A helical minibinder against a bacterial DUF523 domain-containing protein

We began with a 70-residue minibinder whose second and third helices lay against the target, a bacterial DUF523 domain-containing protein. Structures and binding effects alike were computational predictions, not experimental measurements.

Target: MFLVSACLAGINSRYDGKDNRIKHFQDLVAMGKALPVCPEQLGGLSTPREPIELVGGDGEDILNGRAKAIGRSGADYTKELLRGAEEVLKIAALVRAGTVFFKDDSPSCGCVHIKAGGRRIRGRGVTAAVLIKNGIKVEAVNNLQSTIDNSRI

Starting binder: MNEEVRRAVEETLRALDELARHAKNEEVREDAALLKAFLEHAAERQPDEDVEDIIEYIRRWMREARRRDN

Predicted structure:
């Protein structure tokens, strides 16, 4: 069983209420080979919701208390992102997921890049950092599929 | 992993690699690369039954992809 970012499977879990649908992920979920998860929803955040950025570092810095997850309003969502990461880790254990396919550039799911200060930088999202720390492989989904099979379908 | 499944994995990965390198359609090349990653990770960690189901899915996709790549 894989885990996959829910938005990649066509679930309207993005902050703006849209998806990042890629047909192959939707098919894998339909076949029972992947389970869709949204760490931000699991952490108690609504859909839609304000966009969130990491401030002071990436997901590893969040885990070490050096960074915060800040919404456009200035609200602090650090606890919600940490809760969501813990819930994803529980799900991964329950279904014995050794590998996850996550949407890159997300403050939770990003595993190669995140958005900080309106810019795309190298770094891990909060959930990706938790999963990697616990020996789970995280594969970034963006550079292969981000422009081809997006929500316009 | 039993020998039959291992052979099917190797054959399927080779076919995906060929499509990822040589398909005319960029979408076909990108999908082939993604499906190669699925199968590689499945072959490492998943039961043979799940690996076989993923191979069958990929083979169906490859038949459609070759038609689209003309």

The binder's helix 2 ran from the target helix bearing H24, F25 and L28 to the target strands bearing F2, T99, F101 and E139. Helix 3 lay beside target H24, D27, M31 and K33. Each variant was compared with the parent sequence, the best design up to that point. Substituted residues always belong to the binder.

1. We first saw L34K with Y57L. L34 had packed against target H24 and F25, while Y57 hydrogen-bonded to target H24 and D27 and touched M31. The pair was predicted to be strongly deleterious, and no reliable binding mode emerged. Leucine cannot make tyrosine's hydrogen bonds, and lysine brought charge to a nonpolar contact; either may have mattered.

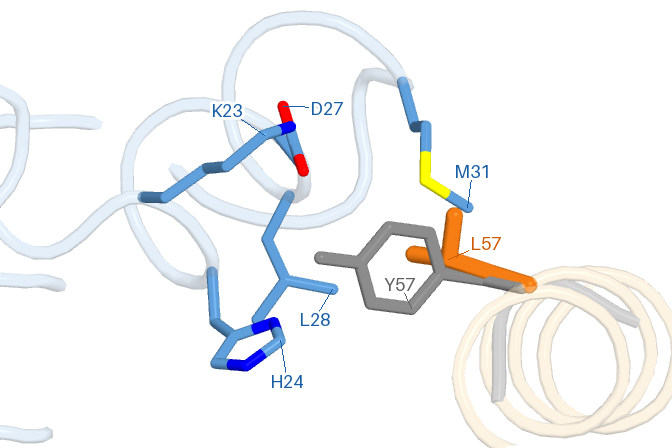
Y57L near target H24, D27 and M31, with the old side chain gray, the new one orange and target residues blue. Only one of the repeated predictions is pictured each time, with dashes for its possible hydrogen bonds; only those that persist from model to model count as bonds in the text.

2. F38Q came with E44Y. F38 had nestled among target H24, F25, L28 and F101, and E44 formed a salt bridge with target K137. The predicted effect was severely deleterious, with no dependable placement. A polar amide probably suited that oily patch poorly, though the salt bridge was also removed.

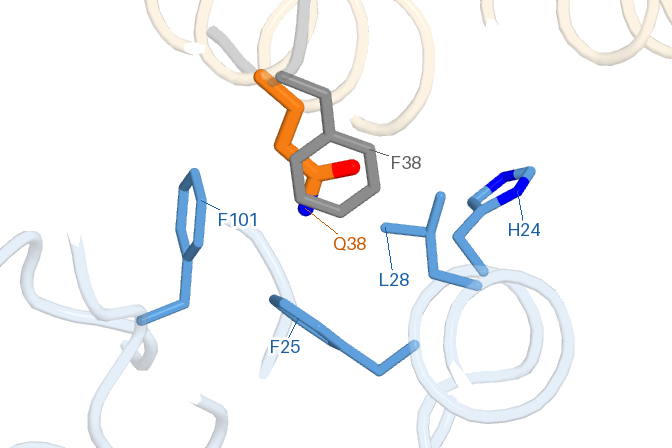
F38Q among target H24, F25, L28 and F101.

3. Next came E30Y and H41K. E30 had touched target I148; H41 lay against target F2 and hydrogen-bonded to T99 and E139. Together they were predicted to be beneficial, and this variant became the parent sequence. The binder shifted, and its D31 lost a hydrogen bond to target H24. Y30 bonded to the backbone of target N142 and packed against N143 and L144. K41 lay along target F2, T99 and F101 and formed a salt bridge with E139, despite the like charge of K137 nearby. Added packing, charge pairing or both may have helped.

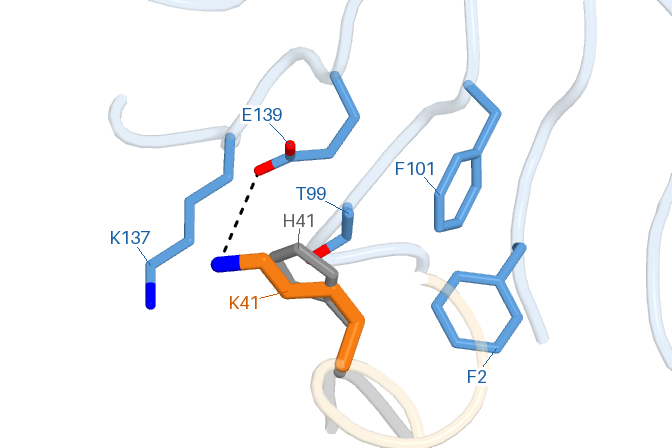
H41K beside target F2, T99, F101, K137 and E139.

4. R45L and Q46L followed. R45 had only grazed target G98, while Q46 touched target F2 and hydrogen-bonded to the M1 backbone. This pair was predicted to be beneficial and was carried into the parent sequence. L45 packed against target T99, K137 and E139, with backbone hydrogen bonds to T99 and K137, and L46 covered target F2, T99 and F101. As the binder resettled, its Y30 moved to target I148, its A33 joined there, and its D31 regained the bond to target H24. The leucines plausibly buried the strand surface better, and a positive charge near target K137 was gone.

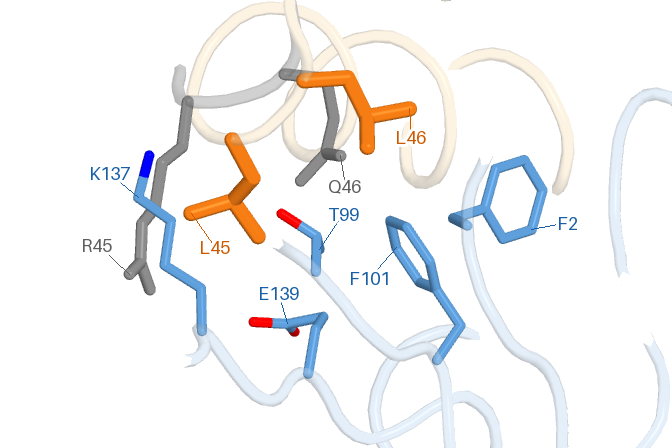
R45L and Q46L against target F2, T99, F101, K137 and E139.

5. A42R was paired with D50L. A42 had brushed target F101, and D50 hydrogen-bonded to the backbone of target M1. This variant was predicted to be highly deleterious, leaving the docking uncertain. Arginine may have been too bulky, and leucine's side chain could not accept a hydrogen bond.

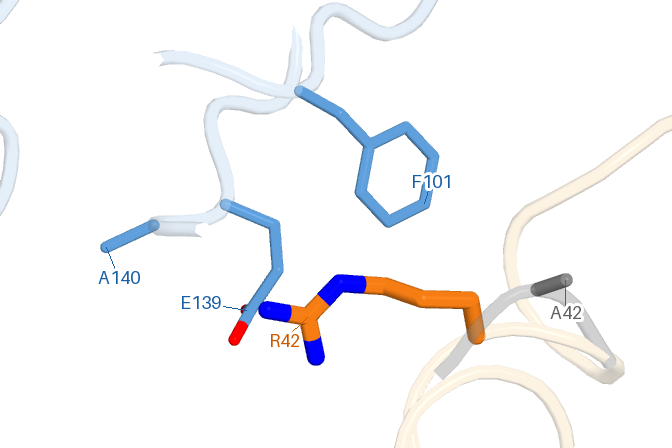
A42R near target F101, E139 and A140.

6. Then came Y30K and Y57N. Y30 had rested on target I148 and R152; Y57 bonded to target H24 and D27 and packed against L28 and M31. The prediction was strongly deleterious, without a trustworthy complex. Lysine might have repelled target R152, and asparagine probably lacked tyrosine's reach.

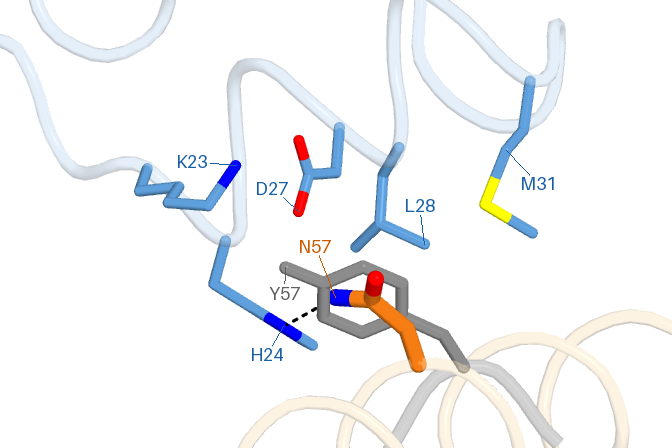
Y57N beside target H24, D27, L28 and M31.

7. Y57N appeared again, now with D31E. Both original residues had hydrogen-bonded to target H24. The combination was predicted to be markedly deleterious, and the binder found no convincing position. Losing the tyrosine was the common thread with variant 6, although the longer acid could also have disturbed the geometry.

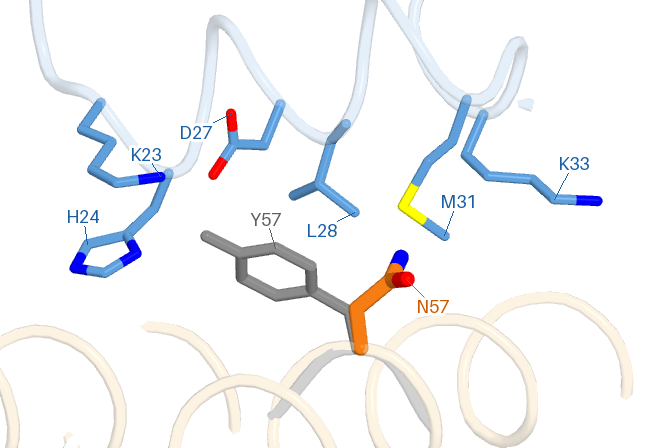
Y57N near target K23, H24, D27 and M31.

8. E26Q accompanied K41Y. E26 had just skimmed target R152, and K41 now packed against target E139 and L144. A large deleterious effect was predicted. Q26 touched target I148, and Y41 spread over target F2, T99, F101 and K137, hydrogen-bonding to E139. But the binder moved, and its Y30, A33 and L34 all left target I148. The contacts alone did not explain the drop, though removing lysine's charge near target E139 may have contributed.

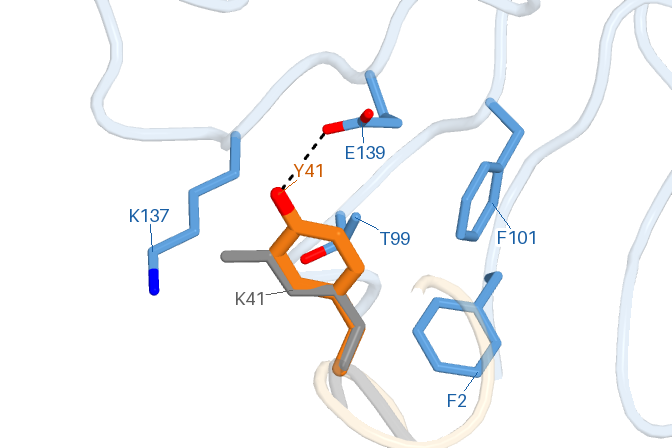
K41Y beside target F2, T99, F101, K137 and E139.

9. K41R and L46K changed the lysine lying against target E139 and L144 and the leucine covering target F2, T99 and F101. They were predicted to be very deleterious, with no reliable arrangement. Since arginine kept the charge at 41, lysine on the aromatic patch seemed the likelier culprit.

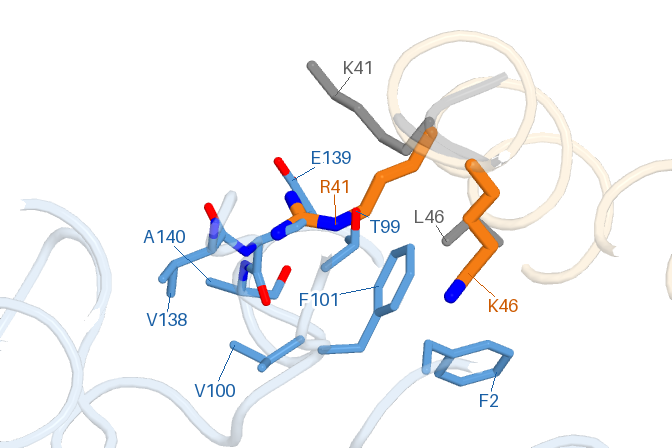
K41R and L46K near target F2, T99, F101 and E139.

10. L34S and L35S replaced leucines that touched target I148 and H24, respectively. The predicted result was severely deleterious, and the complex could not be placed with confidence. Serines offer little nonpolar surface and may also have weakened the helix.

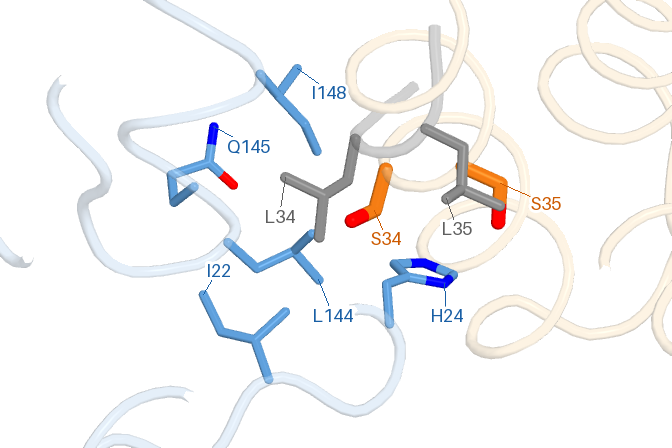
L34S and L35S near target I22, H24, L144 and I148.

11. D31F with Y57I again altered the residues hydrogen-bonded to target H24. This was predicted to be strongly deleterious, yielding no credible docking. Neither new side chain could hydrogen-bond, so greasy bulk was apparently no replacement here.

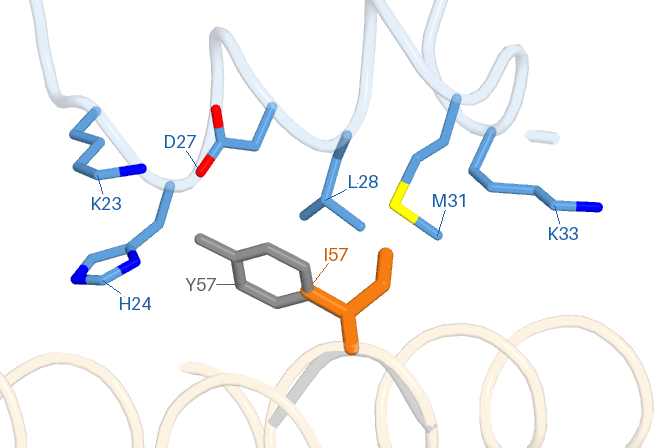
Y57I beside target H24, D27, L28 and M31.

12. F38W was combined with L45H. F38 by now sat among target F2, F25, L28, F101 and L144, and L45 lay on target T99, K137 and E139. For this pair the prediction was highly deleterious, with the binding mode unresolved. Tryptophan may have overfilled the pocket, though the more polar histidine could have shared the blame.

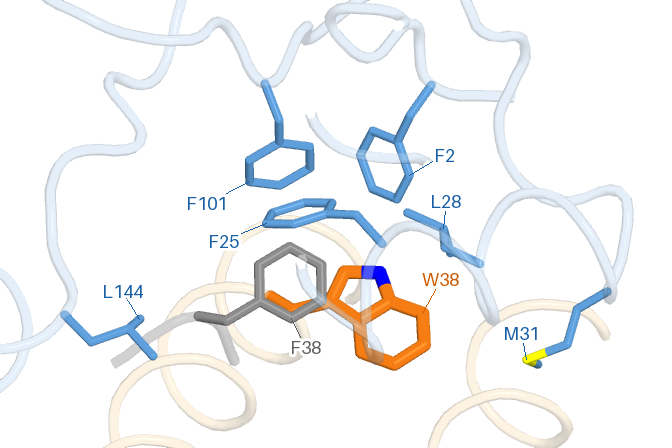
F38W among target F2, F25, L28, F101 and L144.

13. The same residues, in the pocket and on the strands, became F38M and L45I. These were predicted to be neutral, so the parent sequence stayed. In a shifted pose, M38 packed against target H24, F25 and L28, and I45 against target F2, G98 and T99. Flexible methionine presumably preserved enough hydrophobic contact. Binder Y30, A33 and L34 left target I148 here too, so that loss alone need not have been costly.

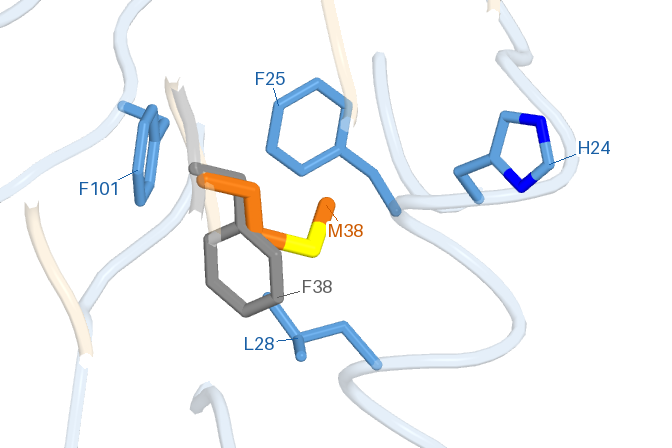
F38M among target H24, F25, L28 and F101.

14. A33V and L45W enlarged an alanine touching target I148 and the leucine on target T99, K137 and E139. The predicted effect was neutral, and neither was kept. V33 still touched target I148, while W45 kept the leucine's packing partners and added target V138. Both sites seemed to have room to spare.

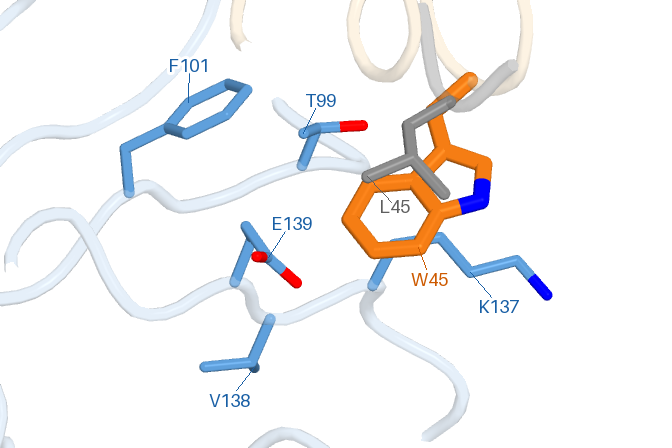
L45W against target T99, K137, V138 and E139.

15. L45W returned with Y57Q, changing that same leucine and the tyrosine bonded to target H24 and D27. This combination was predicted to be sharply deleterious, without a dependable pose. Because W45 had been tolerated in variant 14, suspicion fell on Y57Q, whose amide could not reproduce the ring's packing.

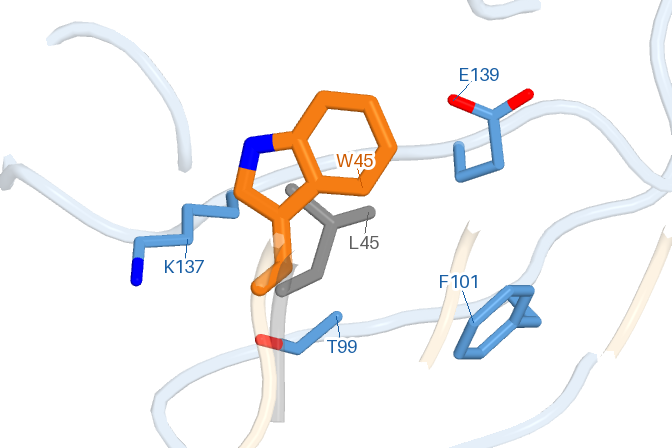
L45W near target T99, F101, K137 and E139.

16. D31Q came with A37G. D31 had hydrogen-bonded to target H24, and A37 touched target L144. The pair was predicted to be strongly deleterious. Q31 touched target H24 without the hydrogen bond, and G37 made no lasting contact. The binder shifted off target I148, although its K41 regained the salt bridge to target E139. The lost bond and methyl group, or glycine's flexibility, may have been responsible.

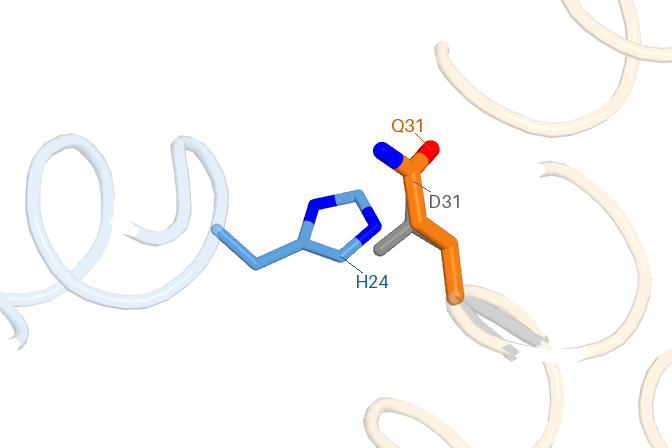
D31Q beside target H24.

The best design was therefore variant 4, carrying E30Y, H41K, R45L and Q46L. Its interface was modelled with confidence, and it was predicted to be far better than the start.

Final binder: MNEEVRRAVEETLRALDELARHAKNEEVRYDAALLKAFLEKAAELLPDEDVEDIIEYIRRWMREARRRDN

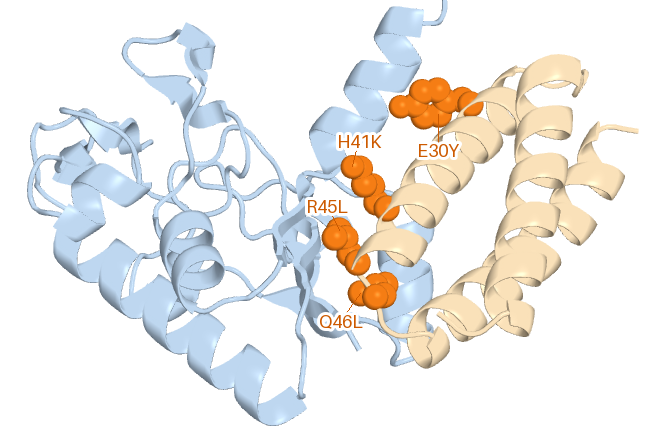
The final complex, with the target pale blue, the binder pale orange and side chains that differ from the start as orange spheres.

So what did this target want? Substitutions always came in pairs, so preferences at single positions remained inferences. The predictions favored a hydrophobic center: phenylalanine at binder position 38, with methionine tolerated, and leucine at 46 over target F2 and F101. Position 45 accepted leucine, isoleucine or tryptophan. Around target H24 and D27, they favored tyrosine at binder position 57 and aspartate at 31; every variant replacing either fared much worse. They also favored lysine at 41 near target E139, tyrosine at 30 by target I148, leucines at 34 and 35, and alanine at 37. They argued against charged or polar side chains on the hydrophobic patches, crowding at 38 or 42, and giving up the hydrogen bonds to target H24.